# Shaping a minibinder for cobalamin adenosyltransferase

The target is a bacterial cobalamin adenosyltransferase, an enzyme that converts vitamin B12 into a coenzyme form. The site is a largely helical surface where aromatic and aliphatic side chains form a hydrophobic patch, bordered by loops offering charges and exposed backbone.

Target sequence: MTKTVQQTTLHWEAALTVARGALLKGQELGIRVAVAVMDRGGNLLAFARDPGAPFHSAKIAEDKATTSAGFGLPTKQWWPVLEGMNSPGLLAGIAAVPRMVVFGGGVPVYVGQDCIAGVGVSGGSEEEDEICARAGLAAAGLTADPG

The binder has 93 residues and lays its first two helices across this site.

Starting design: GEDDEIEEKFEFILSSLKRILNNFEKMARNGDPNNEDFRKMLEIFEELYEKFMRKFEENKGKLSKKLQKKVKKFRKMMSQFLRFVRRRAEDDD

All structures and binding effects described here come from computation, and however reasonable they look, none has been measured. Each variant is made from the best design so far and compared with it. Edits always refer to binder residues.

## The flanks of the hydrophobic patch

What does Lys40Leu do in helix 2?

Prediction: The edit is predicted to boost binding and is carried forward. The lysine has no lasting partner, whereas leucine rests against the target's Val97, plausibly a better match for a nonpolar side chain. Nearby, binder Asp37 gains a salt bridge to target Arg99, while binder Glu47 slips away from target Leu90.

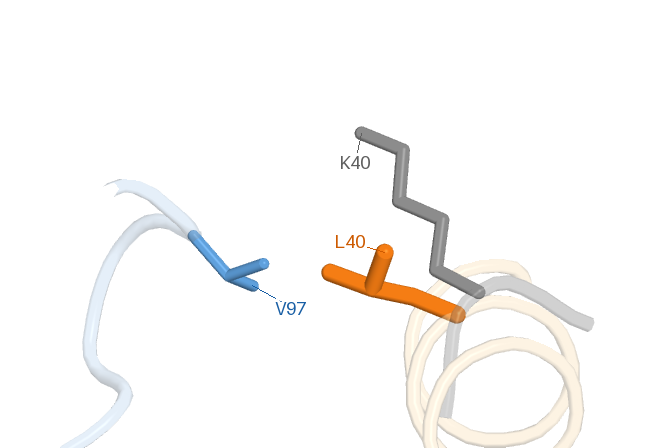
Lys40Leu beside target Val97, with the old side chain gray, the new one orange and the target's residues blue. In every panel, a dashed line is a polar contact in that particular model; the text follows the consensus of the predictions, so the two can differ.

How does Phe12Leu fare in helix 1?

Prediction: Predicted binding is about the same, so phenylalanine stays. Its ring lies against the target's Gln77, Pro80 and Val81, while leucine keeps only Pro80. The ring's extra reach apparently adds little.

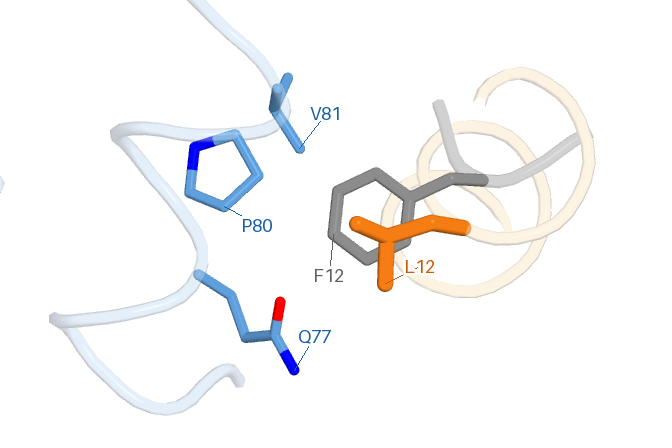
Phe12Leu with target Gln77, Pro80 and Val81.

What follows when Glu47Arg reverses a charge in helix 2?

Prediction: The reversal is expected to leave binding essentially unchanged and is not kept. Both side chains merely graze the target's Leu90, which suggests that the sign of the charge matters little here.

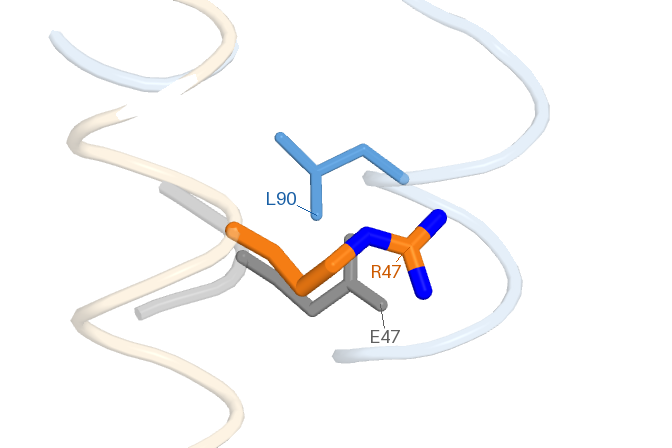
Glu47Arg near target Leu90.

## The middle of helix 2

What happens when Met41Phe introduces a ring?

Prediction: A boost in binding is predicted, and the edit is kept. Methionine touches the target's Gly70 and Phe71, and phenylalanine extends that contact to Thr66 and Thr67. Glycine has no side chain, so it probably leaves a shallow space on the target helix that a flat ring covers well.

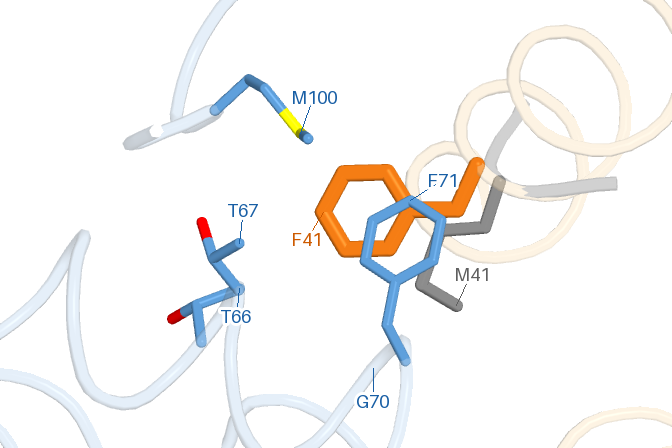
Met41Phe with target Thr66, Thr67, Gly70, Phe71 and Met100.

One turn along, what does Ile44Tyr bring?

Prediction: This variant is predicted to boost binding and becomes the best design so far. Isoleucine meets the target's Phe71, Ile94 and Val97. Tyrosine gives up Phe71 but adds Trp78, Leu90, Gly93 and Met100, and hydrogen bonds to the Leu90 backbone. It likely suits this spot because the ring fills nonpolar space while the polar tip can find a partner. Binder Phe38 also settles against target Arg40 and Gly41, although binder Leu40 loses target Val97.

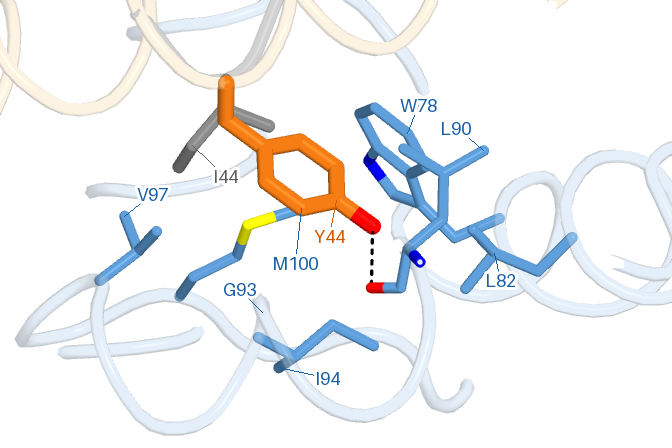
Ile44Tyr among target Trp78, Leu90, Gly93, Ile94, Val97 and Met100.

## Around target Met85 and along the binder's helices

Does the larger ring of Phe52Trp make a difference in helix 2?

Prediction: It is predicted to diminish binding greatly, so phenylalanine remains. Either ring rests on the target's Met85, and tryptophan finds no new partner. Meanwhile, binder Tyr44 loses target Trp78 and binder Phe41 loses target Arg99. The added bulk may shift how the helix sits.

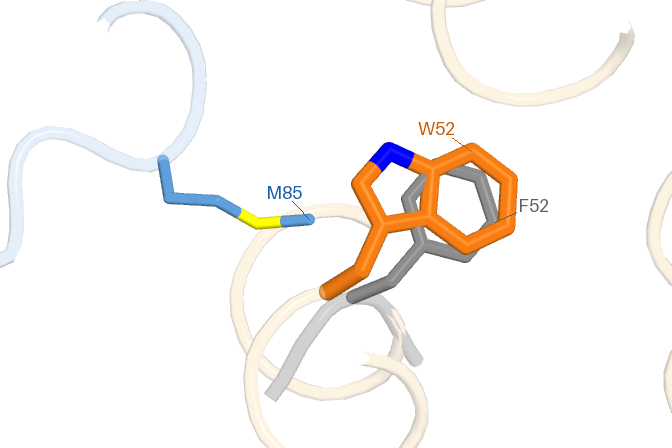
Phe52Trp against target Met85.

What comes of pairing Ile13Ala in helix 1 with Lys51Arg in helix 2?

Prediction: Together they are predicted to diminish binding sharply, and neither is kept. Isoleucine covers the target's Val81, Gly84 and Met85, while alanine hardly reaches Val81. Arginine retains the lysine's contact with target Leu90 and adds a hydrogen bond to Ser87. Lost hydrophobic packing is a plausible cause, but this variant cannot separate the two edits.

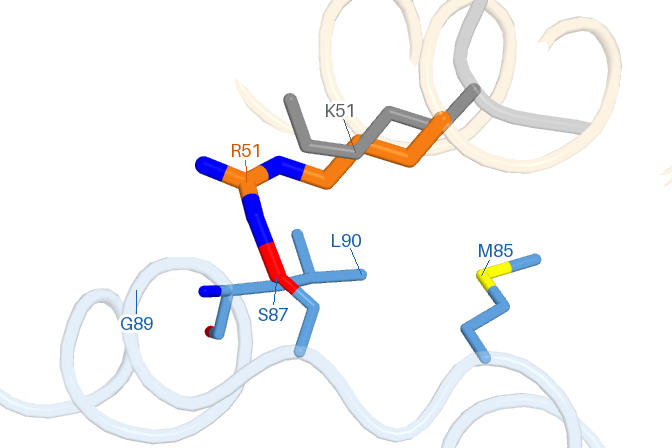
Lys51Arg with target Met85, Ser87, Gly89 and Leu90.

And what of Phe12Leu together with Lys26Ser, both in helix 1?

Prediction: The pair is predicted to boost binding, and both edits go forward. Leucine holds the target's Pro80 and Val81 but lets go of Gln77. Serine replaces the lysine's salt bridge to target Asp114 with a hydrogen bond and no longer touches Gln113. New salt bridges join binder Arg29 to target Asp114 and binder Arg19 to target Asp145. Since Phe12Leu alone is neutral in an earlier design, this polar rearrangement may be responsible, though Lys26Ser is never tested alone.

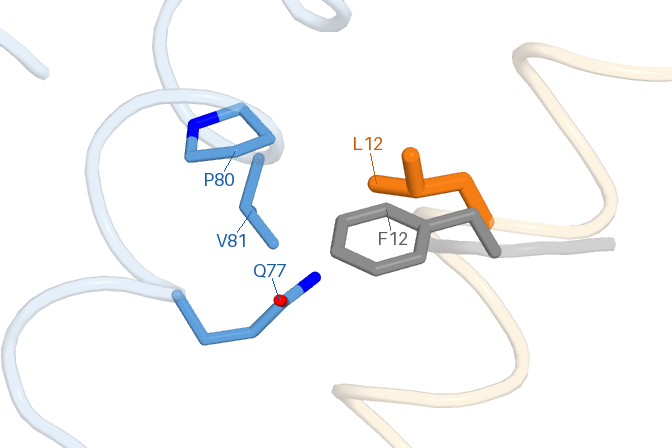
Phe12Leu beside target Gln77, Pro80 and Val81.

How does Tyr44Val affect the design?

Prediction: Valine is predicted to diminish binding, so tyrosine stays. Valine touches the target's Phe71, Ile94 and Val97, like the original isoleucine, and forfeits the tyrosine's wider contacts and backbone hydrogen bond. Being hydrophobic seems insufficient here without the length to reach across the patch.

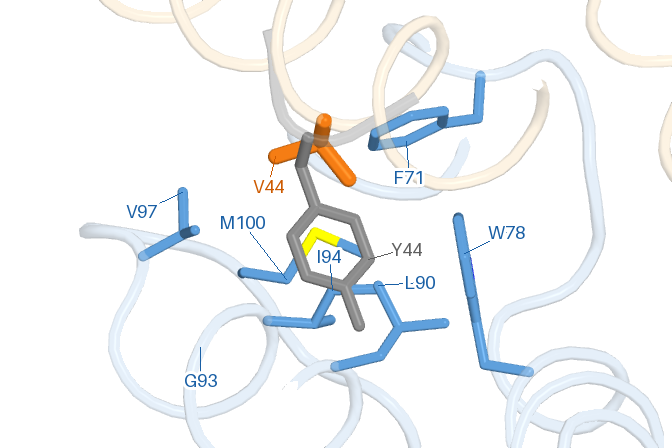
Tyr44Val among target Phe71, Trp78, Leu90, Ile94, Val97 and Met100.

## The binder's loop and the polar rim

What does Asp32Phe do in the loop between helices 1 and 2?

Prediction: No appreciable change in binding is predicted, and aspartate is retained. Neither residue makes sustained contact with the target, so the ring presumably has nothing to bury itself against.

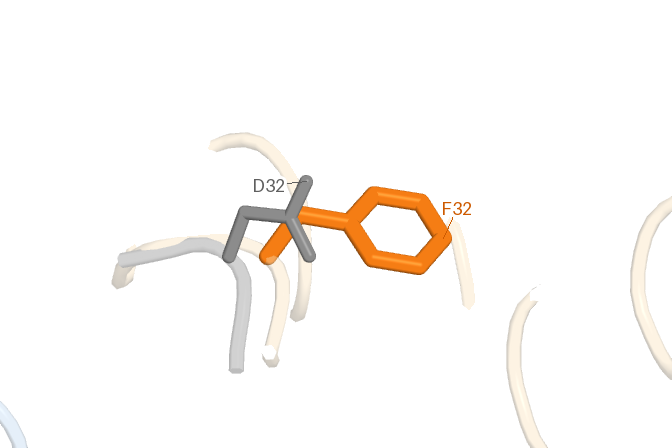
Asp32Phe, with no target residue near enough to be drawn.

What is the effect of Arg19Ala in helix 1?

Prediction: Binding is predicted to diminish greatly, and the edit is dropped. Arginine hydrogen bonds to the backbone of the target's Gly72 and Ala144, lies along Leu73 and forms a salt bridge with Asp145. Alanine only brushes target Phe71 and Leu73. Arginine's long stem and charged tip probably anchor this part of the rim in a way a methyl group cannot.

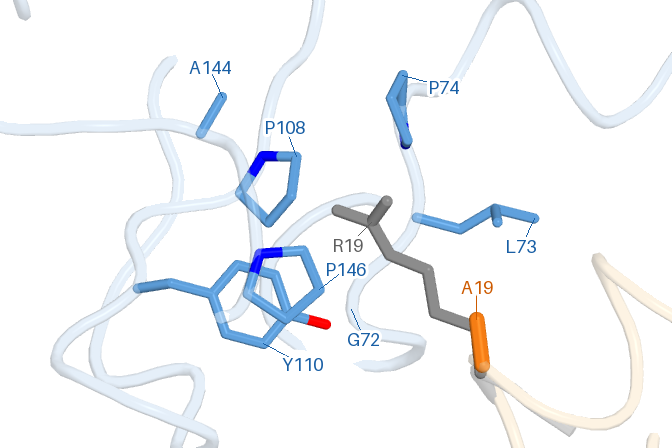
Arg19Ala with target residues including Gly72, Leu73, Tyr110, Ala144 and Pro146.

## Beside target Gly84, Met85 and Leu90

What if Glu47Ile puts a nonpolar side chain near target Leu90?

Prediction: The edit is predicted to diminish binding markedly, so glutamate stays. Isoleucine, like glutamate, scarcely meets Leu90, and the local contacts do not explain the result. The losses lie farther off: binder Asn22, Met27 and Pro33 part from target Gln113, Gly70 and Gly41, respectively.

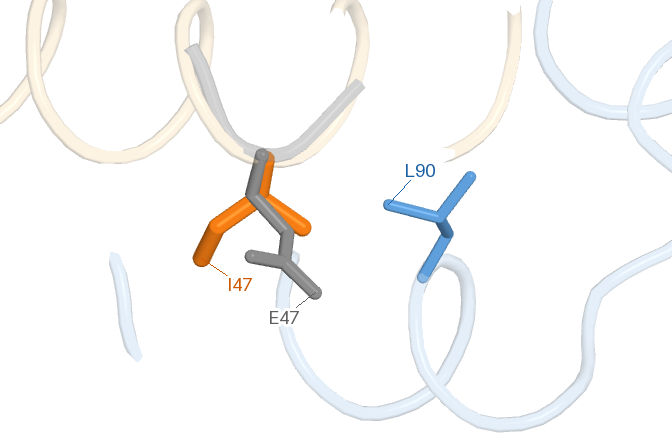
Glu47Ile near target Leu90.

How does Lys9Met play out early in helix 1?

Prediction: Diminished binding is predicted, and lysine is kept. Both residues touch the target's Gly84, so that contact offers no explanation. Removing the charge may act indirectly, as binder Pro33, Phe38 and Tyr44 lose their respective contacts with target Gly41, Gly42 and Trp78.

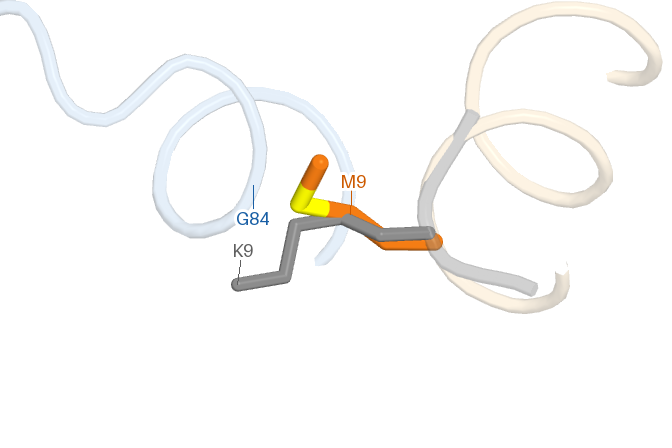
Lys9Met beside target Gly84.

What happens when Phe52Met exchanges a ring for a flexible chain?

Prediction: This variant is predicted to diminish binding steeply and is set aside. Contact with the target's Met85 persists, but binder Leu12 loses target Val81 and binder Ile13 loses target Met85. Taken with the tryptophan result, this suggests that phenylalanine's particular size and shape help seat the surrounding interface.

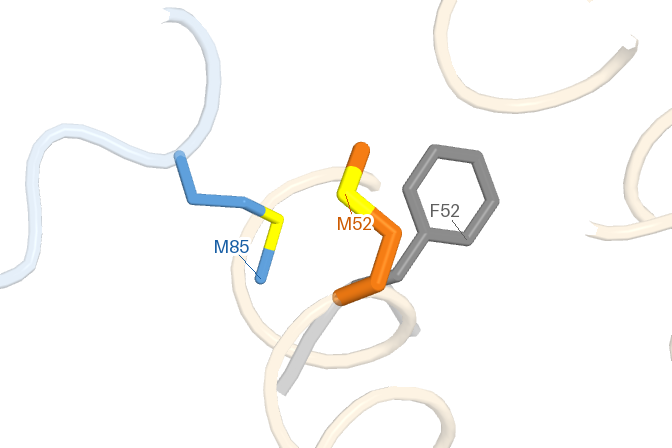
Phe52Met against target Met85.

## From the edges to target Phe71

Does Arg29Lys matter at the end of helix 1?

Prediction: Binding is expected to hold roughly steady, and arginine stays. Lysine gives up the salt bridge to the target's Asp114 and only skims Val5. That bridge appears dispensable, as salt bridges exposed to water often are.

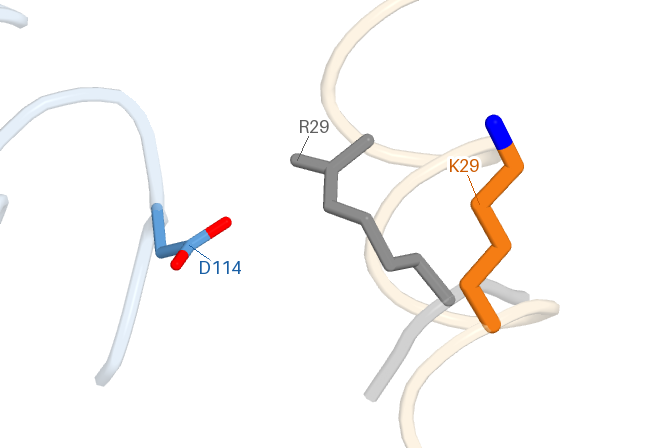
Arg29Lys near target Asp114.

What does the shorter side chain of Glu47Asp change?

Prediction: Predicted binding hardly moves, so the edit is not adopted. Aspartate, like glutamate, makes only glancing contact with target Leu90. Glutamate, aspartate and arginine all serve where isoleucine does not, hinting that this position prefers a charged residue of either sign.

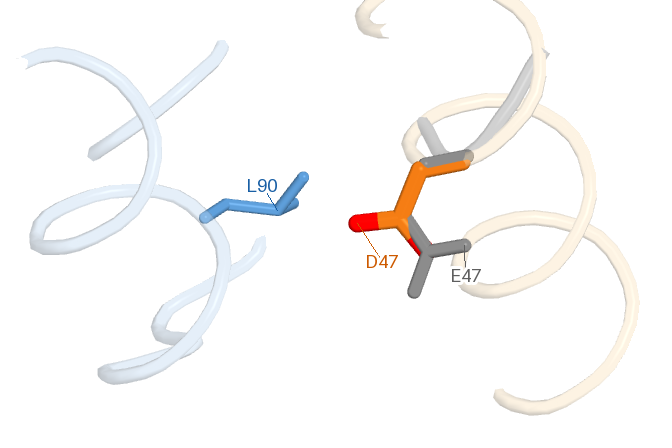
Glu47Asp near target Leu90.

How do Lys9Arg and Lys18Ile fare together in helix 1?

Prediction: The pair is predicted to leave binding much as it is, and neither edit is kept. Arginine preserves the contact with target Gly84, while binder position 18 has no stable partner before or after. Set beside Lys9Met, this is consistent with a preference for positive charge at position 9, although the paired edit leaves room for doubt.

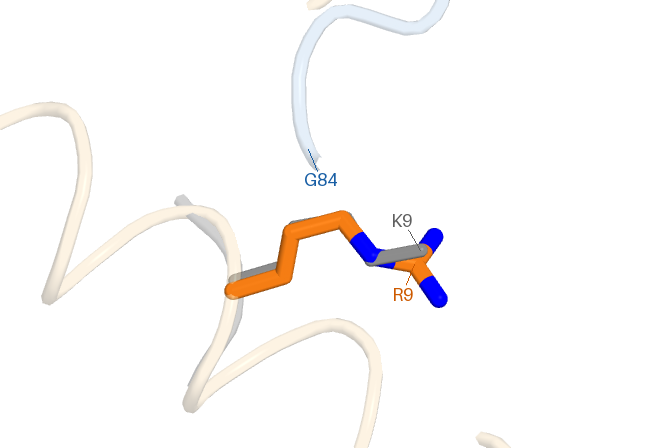
Lys9Arg beside target Gly84.

What results from Ile20Ser in the middle of helix 1?

Prediction: Serine is predicted to diminish binding, so isoleucine remains. Isoleucine nestles among the target's Phe71, Leu73 and Trp78, whereas serine hydrogen bonds to the Phe71 backbone. The binder's polar links to target Asp114 and Asp145 also disappear. The new hydrogen bonding probably cannot repay these losses and the missing hydrophobic cover.

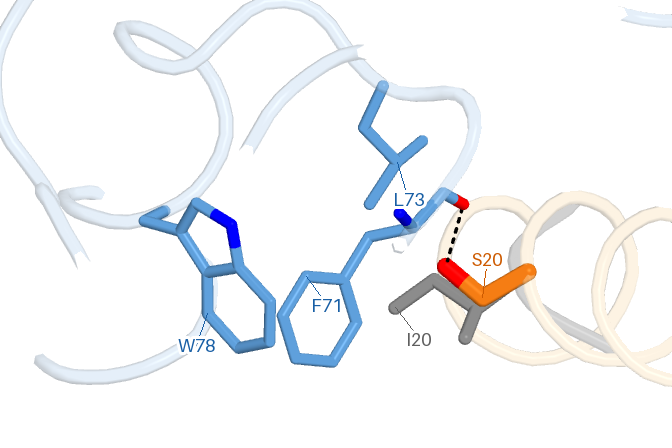
Ile20Ser with target Phe71, Leu73 and Trp78.

## The whole interface

The best design overall carries Phe12Leu, Lys26Ser, Lys40Leu, Met41Phe and Ile44Tyr. Together these edits are predicted to boost binding greatly over the start, and the interface is modelled with confidence.

Final design: GEDDEIEEKFELILSSLKRILNNFESMARNGDPNNEDFRLFLEYFEELYEKFMRKFEENKGKLSKKLQKKVKKFRKMMSQFLRFVRRRAEDDD

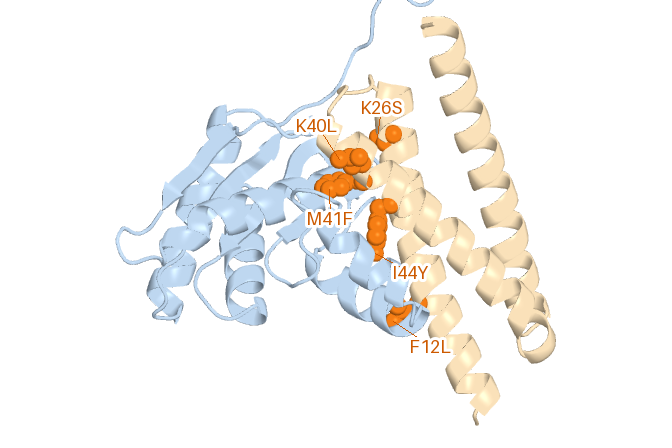
The final complex, with the target pale blue, the binder pale orange and the side chains that differ from the start as orange spheres.

The predictions favor a binder with well-fitted aromatic residues along helix 2: Phe41 over target Gly70 and Phe71, Tyr44 reaching target Trp78 and the Leu90 backbone, and Phe52 against target Met85. Leucine is preferred to lysine at binder position 40.

On helix 1, they favor hydrophobic Ile20 against target Phe71, Leu73 and Trp78, and long, charged Arg19 engaging the target's backbone and Asp145. With less certainty, they support the binder's Ile13, a small polar residue at position 26 and a positive charge at position 9. Binder positions 12, 29 and 32 tolerate the substitutions tried.

The predictions argue against trimming binder positions 19, 20 or 44, replacing Phe52 with tryptophan or methionine, pairing Ile13Ala with Lys51Arg, or trading the charges at positions 9 and 47 for nonpolar side chains. They favor added hydrophobic bulk where it reaches more of the target's surface.